# Nanobody design against a class 3 adenylate cyclase

The target is a class 3 adenylate cyclase from Peptostreptococcaceae, possibly just one domain: MNMQKYDKDKPRLVNSIVCAIDTLGFSQMISNSCESGYGDKLLREINYLINKNKQCIIPNKYSQGKIKIFTDNMVVAYPIKGDGEEELDEILQNVSEYQFNLALEGLFVRGGVSVGDFYINEDHK

The starting binder is a 113-residue nanobody: EVQLVESGGGVVQPGGSLRLSCVASRISLSGTSFAWYRQTPGNQRDWLATINPRGRPRYADSVKGRFTVSRDNAKNTVYLQMNSLRPEDTALYYCRDRRYDYWGQGTLVTVSS

Modelled complex:
């Protein structure tokens, strides 16, 4: 059986559960801080908080899940095997933990989950 | 070396109950999610339940309402309470540490008259 995975050497769409996570109000917070002269400091603080807390949403290195991280958002995707219950559980548990930990630091994120054909490549390292 | 050890399996009649335990060594439970799986011969492991570090559970539809996962961080143990057991619940049951992806060796549950 072909393993359901995101293959960087033979890219193809894979039936996936995909979660996109955004930082609420990011553009406005940065814009307001730049008007007051503190934009770089706020950006560095937000980046620090995201990096401090992101470990819980990074797929386990043995899993087929992949993540891409951008300045104010990230995308986590898992190829579906079977009916997708396990993959959905993993995403929901991990994203909830990430949201909770950031909220304790005063940073709010939101996520959306969808199912469909998808491809993701982690060459950002 | 991290070790997860399941116990509490056995033979039980349909409609009966069992409580499985998963004891972790050389890893603290307090920062990680744990999951229970089961497996029949020739099949992939099926996910059953997960419990997060704060004790919030999630369940597969096939066991919702019959199985309850819990954790006791002081004893470094995760439990699976299985009620209203059916013959199709017969399987080898595993616990899994989601952070480091360690698995136990399994405990056998047989539901048979």
């Amino acid at each position: 059986m072909n393993m359901q995975k995101y293959d960087k050497d033979k890219p193809r769409l894979v039936n996936s559960i995909v979660c996109a996570i955004d930082t609420l109000g990011f553009s406005q917070m940065i814009s307001n801080s730049c008007e007051s002269g503190y934009g770089d400091k706020l950006l560095r603080e937000i980046n620090y908080l995201i990096n401090k807390n992101k470990q819980c949403i990074i797929p386990n290195k043995y899993s087929q899940g992949k993540i891409k991280i951008f300045t104010d958002n990230m995308v986590v995707a898992y190829p579906i095997k079977g009916d997708g219950e396990e993959e959905l559980d993993e995403i929901l548990q991990n994203v909830s933990e990430y949201q909770f930990n950031l909220a304790l630091e005063g940073l709010f994120v939101r996520g959306g989950v969808s199912v469909g054909d998808f491809y993701i490549n982690e060459d950002h390292k | 070396e991290v070790q997860l050890v399941e116990s509490g399996g056995g033979v039980v009649q349909p409609g009966g109950s069992l409580r499985l335990s998963c004891v972790a060594s050389r890893i603290s439970l307090s920062g990680t999610s744990f999951a229970w799986y089961r497996q029949t011969p020739g099949n992939q492991r099926d996910w059953l339940a997960t419990i997060n570090p704060r004790g919030r559970p999630r369940y597969a539809d096939s066991v919702k309402g019959r199985f309850t996962v819990s954790r006791d961080n002081a004893k470094n143990t995760v439990y699976l309470q299985m009620n209203s057991l059916r013959p199709e619940d017969t399987a080898l049951y595993y616990c899994r540490d989601r952070r480091y992806d360690y698995w136990g060796q399994g405990t056998l549950v047989t539901v048979s008259s």

The site is mostly helical. It includes an acidic stretch (target E85, E86, D89, E90 and E97), alongside L92, Q93 and F100, with N60 and Y62 in a loop. The nanobody meets it with CDR2, CDR3 and framework residues Y37, W47 and D61. Numbering is sequential along each chain, not by an antibody scheme.

Every structure and outcome here is a computational prediction, not an assay result. Each round changes the parent sequence, meaning the best binder so far.

## Round 1: R54L, P57G, R58N

In CDR2, R54 forms a salt bridge with target E97 and lies against F100. P57 grazes target Q93, while R58 rests on D89, L92 and Q93.

Predicted affinity falls, and no reliable pose emerges. Removing two positive charges beside an acidic surface may be responsible, as may the flexibility of glycine.

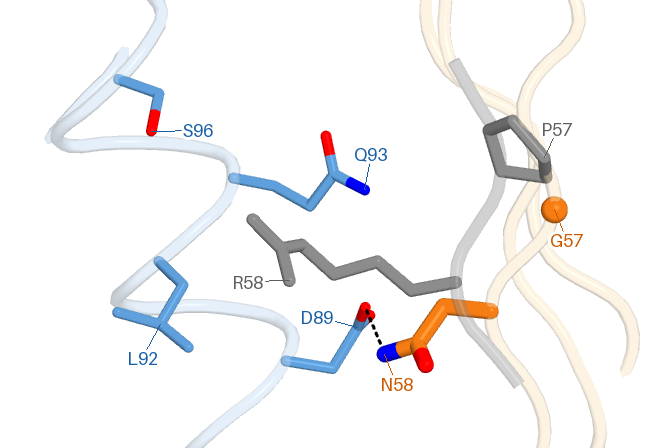
R58N and P57G near target D89, L92, Q93 and S96, with old side chains gray, new ones orange and target residues blue. Here and below, any dashes link polar atoms that lie close in one sampled model; some don't hold up in repeat predictions, and the text doesn't count them.

## Round 2: R58V, R98Y

R58 changes along with CDR3's R98, which pairs with target D89, touches E90 and hydrogen-bonds to N60 through the backbone.

The modelled interface deteriorates sharply, leaving placement uncertain. Neither replacement is charged, so the acidic patch probably loses useful partners.

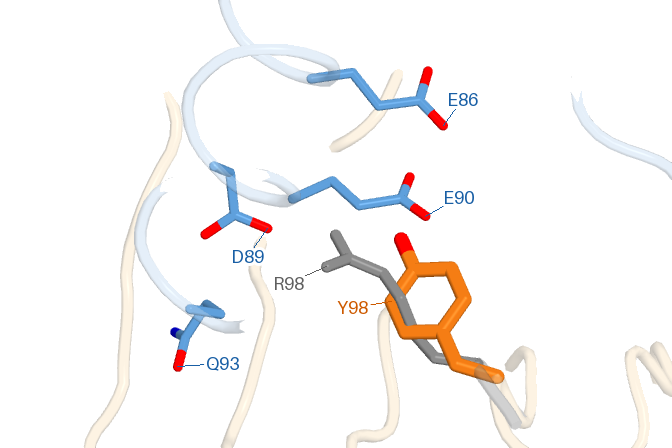
R98Y overlaid on the parent's pose, beside target E86, D89, E90 and Q93.

## Round 3: N52Q, R54M

N52 in CDR2 only brushes target Q93 and E97, while R54 contacts E97 and F100.

The pair is predicted to be deleterious, with no dependable pose. Methionine keeps a long side chain but offers no strong polar interaction, which may matter here.

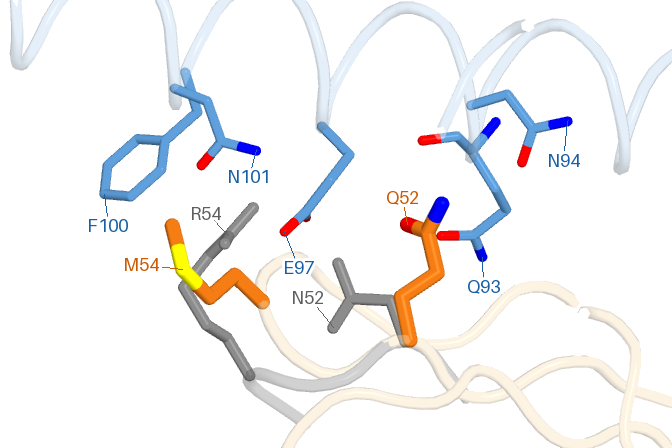
R54M and N52Q overlaid on the parent's pose, near target Q93, E97 and F100.

## Round 4: R96Y, R98E, D101S

In CDR3, R96 and R98 form salt bridges with target E86 and D89 respectively. D101 sits against target N60 and Y62.

Predicted affinity falls steeply, and the pose is unresolved. Both bridges become impossible, and the new glutamate would likely repel the target's carboxylates.

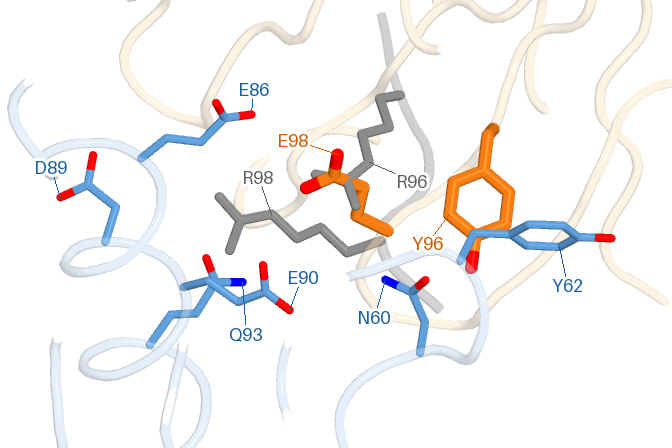
R98E and R96Y near target E86, D89 and E90.

## Round 5: N52D, R58I

These changes replace N52, at the margin of target Q93 and E97, and R58, which covers D89, L92 and Q93.

They are predicted to be very harmful. No trustworthy pose results, but adding an acid and removing a base plausibly works against this negative surface.

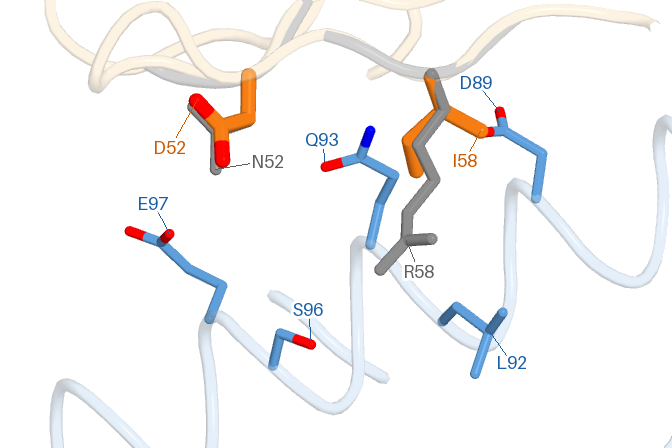
R58I and N52D overlaid on the parent's pose, near target D89, L92, Q93 and E97.

## Round 6: R54G, P57D

R54 reaches target E97 and F100, whereas P57 scarcely meets Q93.

A large drop in predicted affinity follows, without a settled pose. Glycine leaves nothing to cover target F100, and aspartate adds negative charge. Either could contribute.

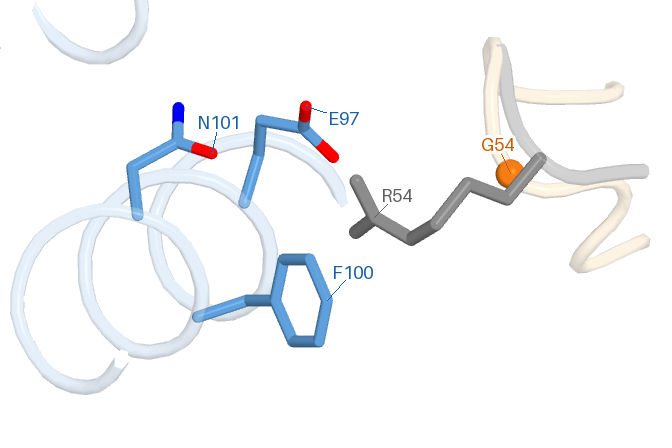
R54G overlaid on the parent's pose, beside target E97, F100 and N101.

## Round 7: P53V, R99S, Y100F

All three binder residues are peripheral: P53 in CDR2 grazes target E97, while CDR3's R99 and Y100 graze N60 and Y62 respectively.

The modelled interface deteriorates badly, and its geometry becomes uncertain. Such light contacts do not explain the loss, though altered loop shape might.

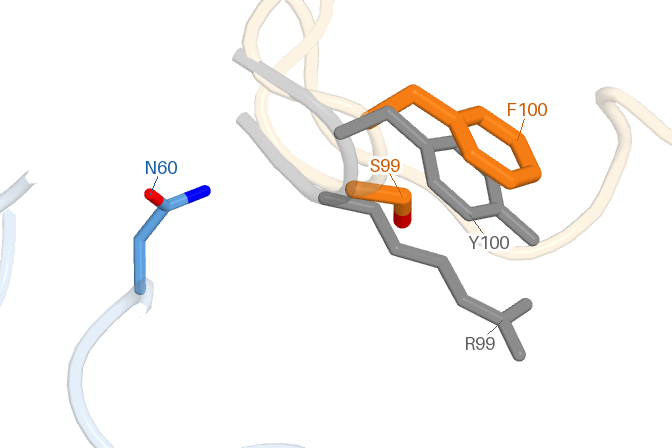
R99S and Y100F overlaid on the parent's pose, near target N60.

## Round 8: T50K, R56N

In CDR2, T50 hydrogen-bonds to target D89 and touches Q93. R56 has only slight contact with that glutamine.

This combination is predicted to be strongly deleterious and yields no credible pose. Lysine suits the target's charge but may be too long for the space threonine fills.

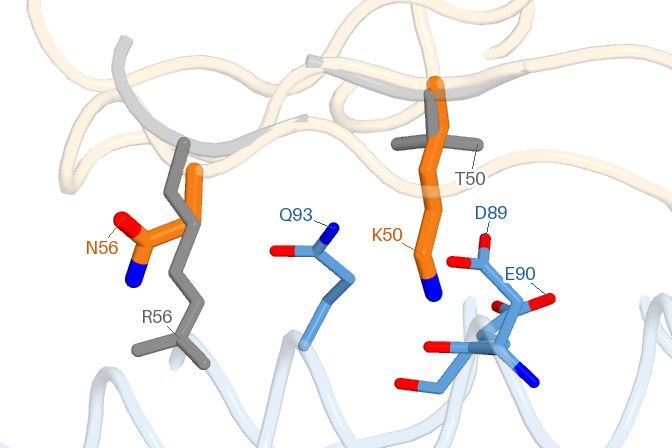
T50K and R56N overlaid on the parent's pose, near target D89, E90 and Q93.

## Round 9: N52Q, D101K

Binder N52 skims target Q93 and E97, and binder D101 lies against N60 and Y62.

Predicted affinity falls a long way, with no clear placement. Extra positive charge is apparently not enough, and lysine may fit poorly by the target's loop.

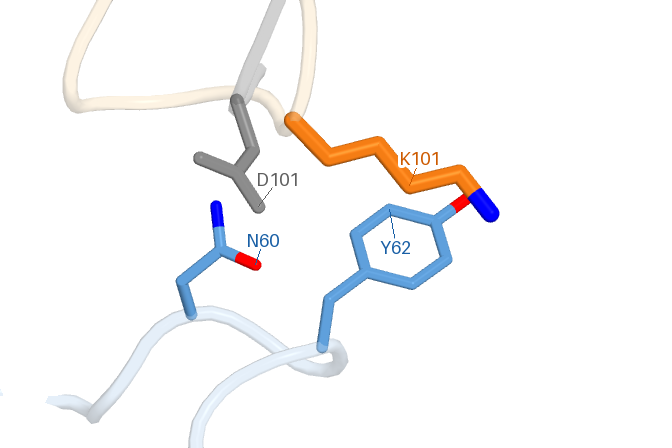
D101K overlaid on the parent's pose, beside target N60 and Y62.

## Round 10: R54K, R58L, R98H

R54 pairs with target E97, R98 pairs with D89, and R58 lies across D89, L92 and Q93.

The set is predicted to be severely harmful, and the pose is unreliable. Lysine retains its charge, but leucine and the mostly neutral histidine probably leave target D89 poorly matched.

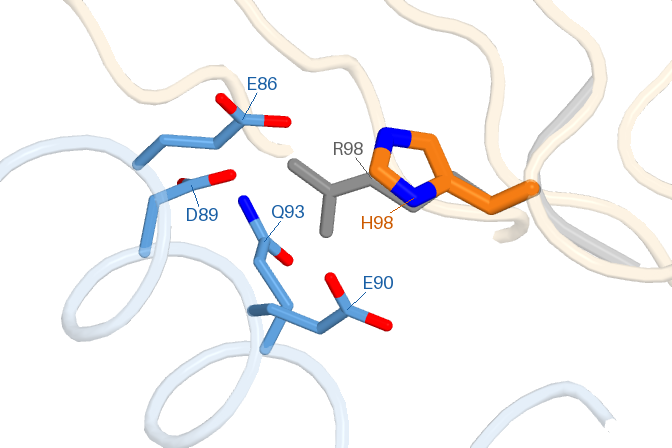
R98H overlaid on the parent's pose, near target E86, D89, E90 and Q93.

## Round 11: T50S, Y100I, D101G

T50 contacts target D89 and Q93. Binder Y100 brushes target Y62, and D101 touches both N60 and Y62.

The modelled interface deteriorates greatly, with no firm pose. Serine preserves the hydroxyl, so the more drastic CDR3 changes are the likelier cause.

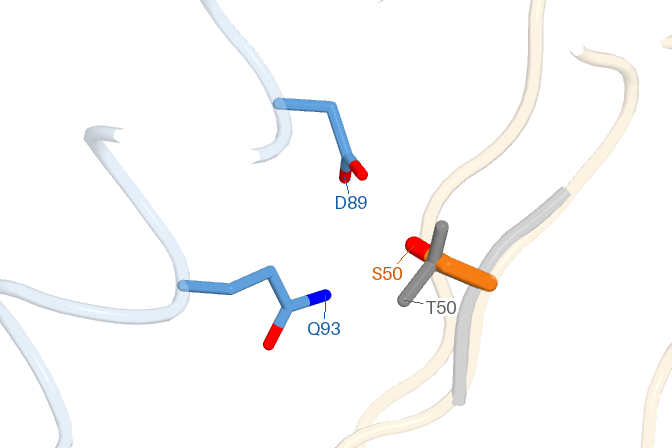
T50S overlaid on the parent's pose, beside target D89 and Q93.

## Round 12: R54Y, R58T

R54 meets target E97 and F100, and R58 meets D89, L92 and Q93.

Predicted affinity falls, and placement is doubtful. Threonine may be too short to span those three target residues, although this round cannot separate the two changes.

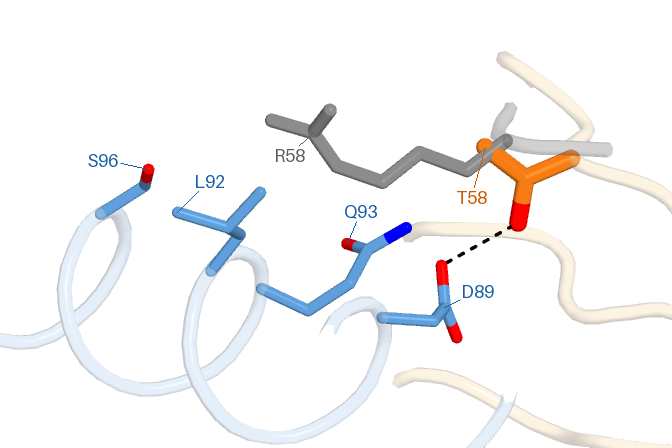
R58T near target D89, L92, Q93 and S96.

## Round 13: Y100W, D101L

Both binder positions face target Y62, with Y100 barely reaching it and D101 also contacting N60.

The changes are predicted to be highly deleterious, and no convincing pose appears. Larger, more hydrophobic side chains may crowd the target's loop or distort CDR3.

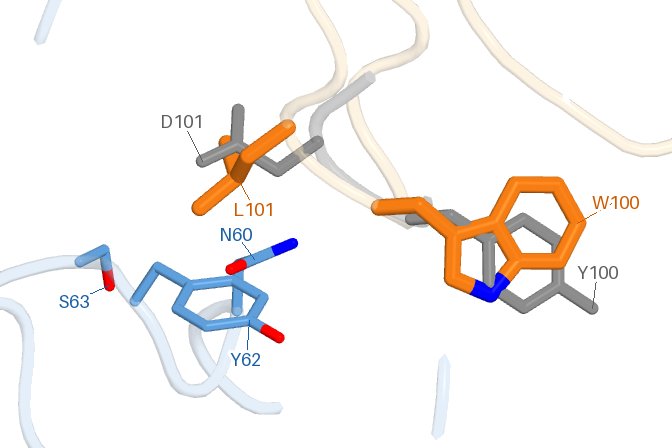
D101L and Y100W overlaid on the parent's pose, near target N60, Y62 and S63.

## Round 14: R58S, R96L, R98F

R58 rests on target D89, L92 and Q93, while R96 and R98 bridge to E86 and D89.

Predicted affinity plunges, leaving the pose undetermined. Three neutral replacements probably remove much of the attraction to the acidic patch.

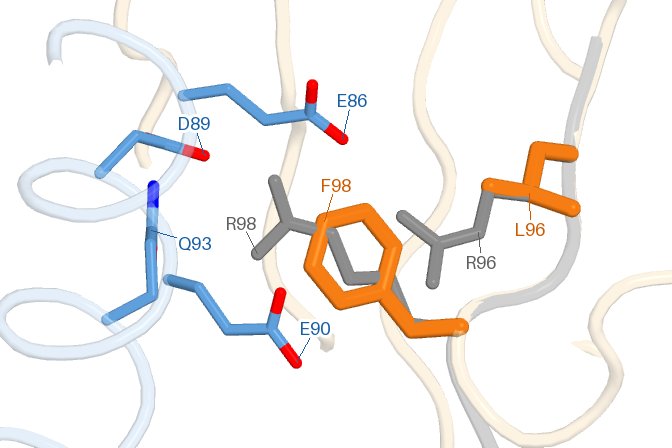
R98F and R96L overlaid on the parent's pose, near target E86, D89, E90 and Q93.

## Round 15: S30K, T50S, R54Y

S30 in CDR1 has no persistent target contact. T50 engages target D89 and Q93, and R54 engages E97 and F100.

The modelled interface improves substantially, and this becomes the parent sequence. S50 hydrogen-bonds to both target D89 and Q93. Y54 gives up the salt bridge but lies against target F100 and N101, hydrogen-bonding to the latter. Binder R56 gains a backbone hydrogen bond to target Q93, while K30 makes no steady contact.

Tyrosine plausibly suits this spot by combining a ring with a polar tip, but no single change can take the credit. R54Y and T50S both appeared in earlier losses, which suggests that their companions mattered.

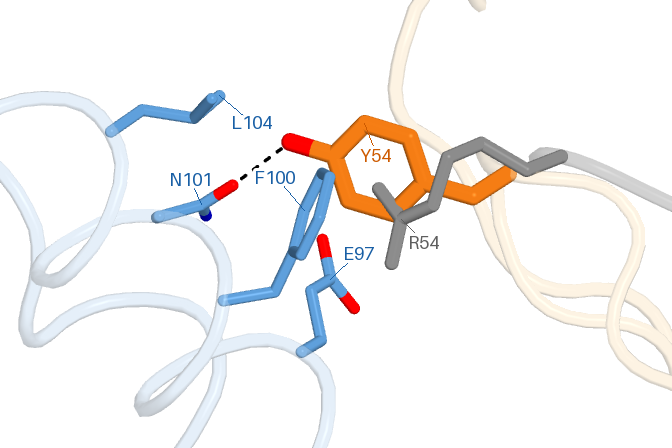
R54Y beside target E97, F100, N101 and L104.

## Round 16: R58L, R98L

In the new parent sequence, both arginines form salt bridges with target D89. R58 also touches L92 and Q93, and R98 touches E90.

The double change is predicted to be very harmful, with no reliable pose. Leucine can supply hydrophobic contact but not charge, so losing both bridges is the likely cause.

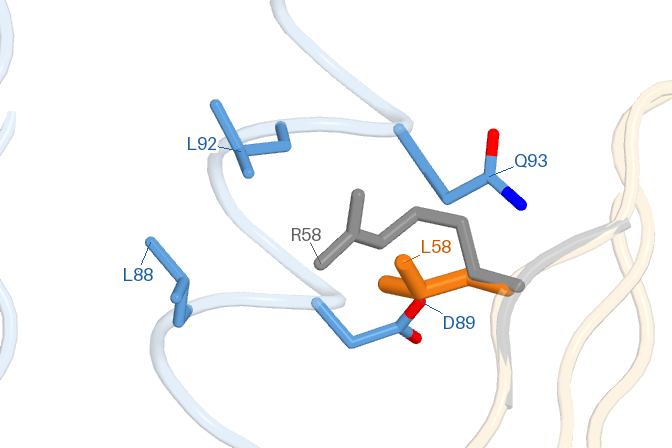
R58L overlaid on the parent's pose, near target L88, D89, L92 and Q93.

## Round 17: F34L, R56F

F34 in CDR1 makes no lasting target contact. R56 hydrogen-bonds to target S96 and, through the backbone, to Q93.

Predicted affinity rises, and both changes join the parent sequence. F56 keeps the backbone bond but loses the one to target S96, and L34 has no steady contact. Binder W47 gains a hydrogen bond to target D89, while binder N52 now presses against Q93 and hydrogen-bonds to it. The benefit may therefore be indirect, through better seating of CDR2.

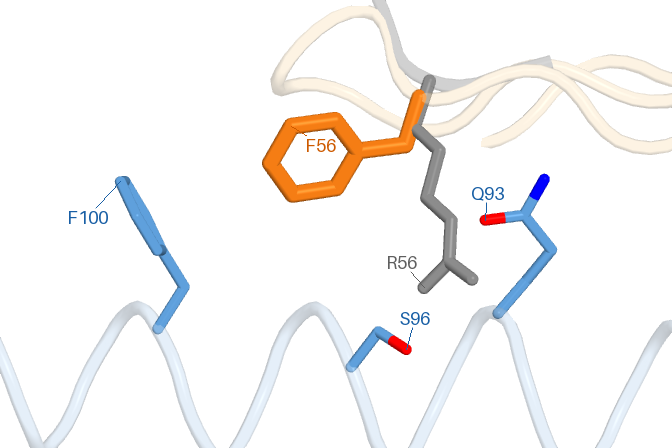
R56F near target Q93, S96 and F100.

## Round 18: Y54F, D101Y

Y54 lies against target E97, F100, N101 and L104, with a hydrogen bond to N101. The binder's D101 touches target Y62.

The modelled interface deteriorates markedly, and the pose becomes uncertain. Phenylalanine lacks tyrosine's hydroxyl, but the added bulk in CDR3 could equally be responsible.

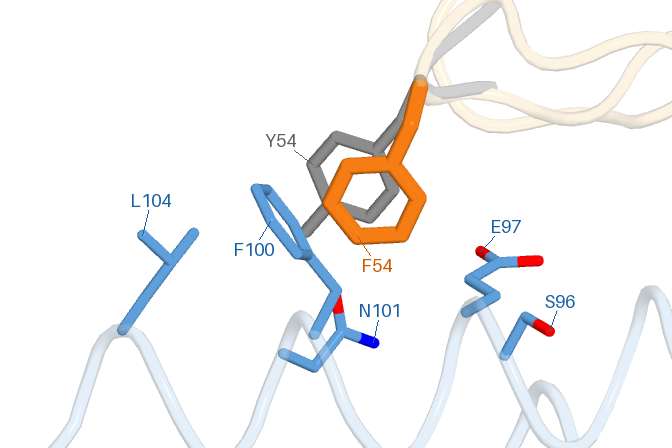
Y54F overlaid on the parent's pose, near target E97, F100, N101 and L104.

## Round 19: P57Q, R99K

P57 just reaches target Q93, and R99 brushes target Q55 and N60.

The pair is predicted to be neutral and is not carried forward. Q57 still grazes target Q93, K99 grazes N60, and binder F56 now rests on target S96. These marginal positions appear to tolerate both replacements.

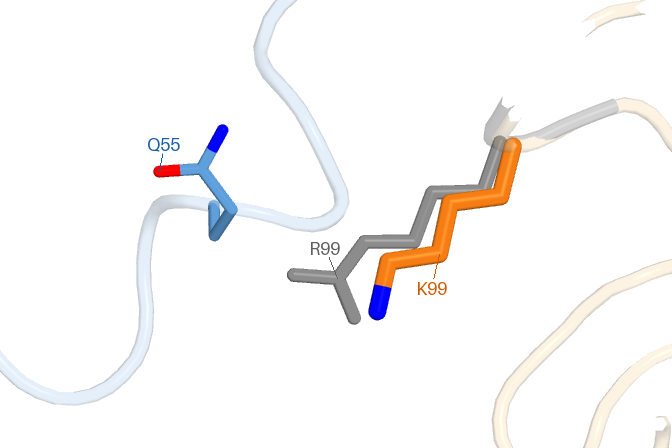
R99K near target Q55.

## What this target wants from a binder

The best design comes from round 17 and carries S30K, F34L, T50S, R54Y and R56F: EVQLVESGGGVVQPGGSLRLSCVASRISLKGTSLAWYRQTPGNQRDWLASINPYGFPRYADSVKGRFTVSRDNAKNTVYLQMNSLRPEDTALYYCRDRRYDYWGQGTLVTVSS

Its predicted binding is much better than the start's, although confidence in the interface is only moderate.

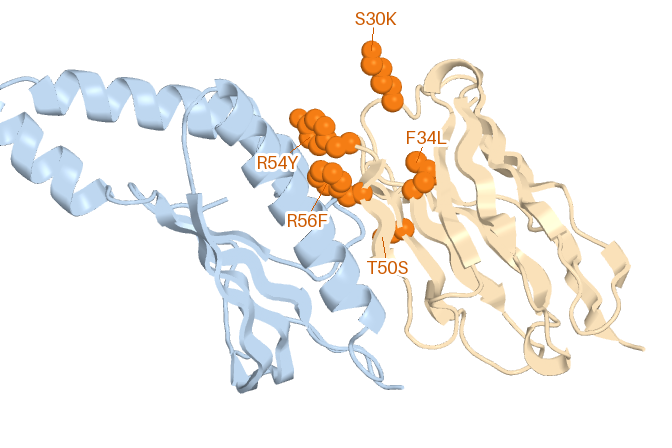
The final complex, with the target pale blue, the binder pale orange and side chains that differ from the start as orange spheres.

The predictions favor arginines at binder positions 58, 96 and 98, pairing with target D89 and E86. Framework Y37 and W47 add packing and hydrogen bonds to the same acids. Binder D61 makes a backbone hydrogen bond to target E85, despite their like charges.

In CDR2, the models favor a small hydroxyl side chain at 50 for target D89 and Q93, and asparagine at 52 for Q93. Tyrosine at 54 covers target E97, F100, N101 and L104, helped by binder P53 against E97. Position 56 contributes through its backbone and accepts phenylalanine.

The predictions argue against removing the three arginines, adding acids to CDR2, putting a long side chain at 50, or replacing binder D101 beside target Y62. Every round that did so lost, but each combined several changes, so these preferences remain inferences.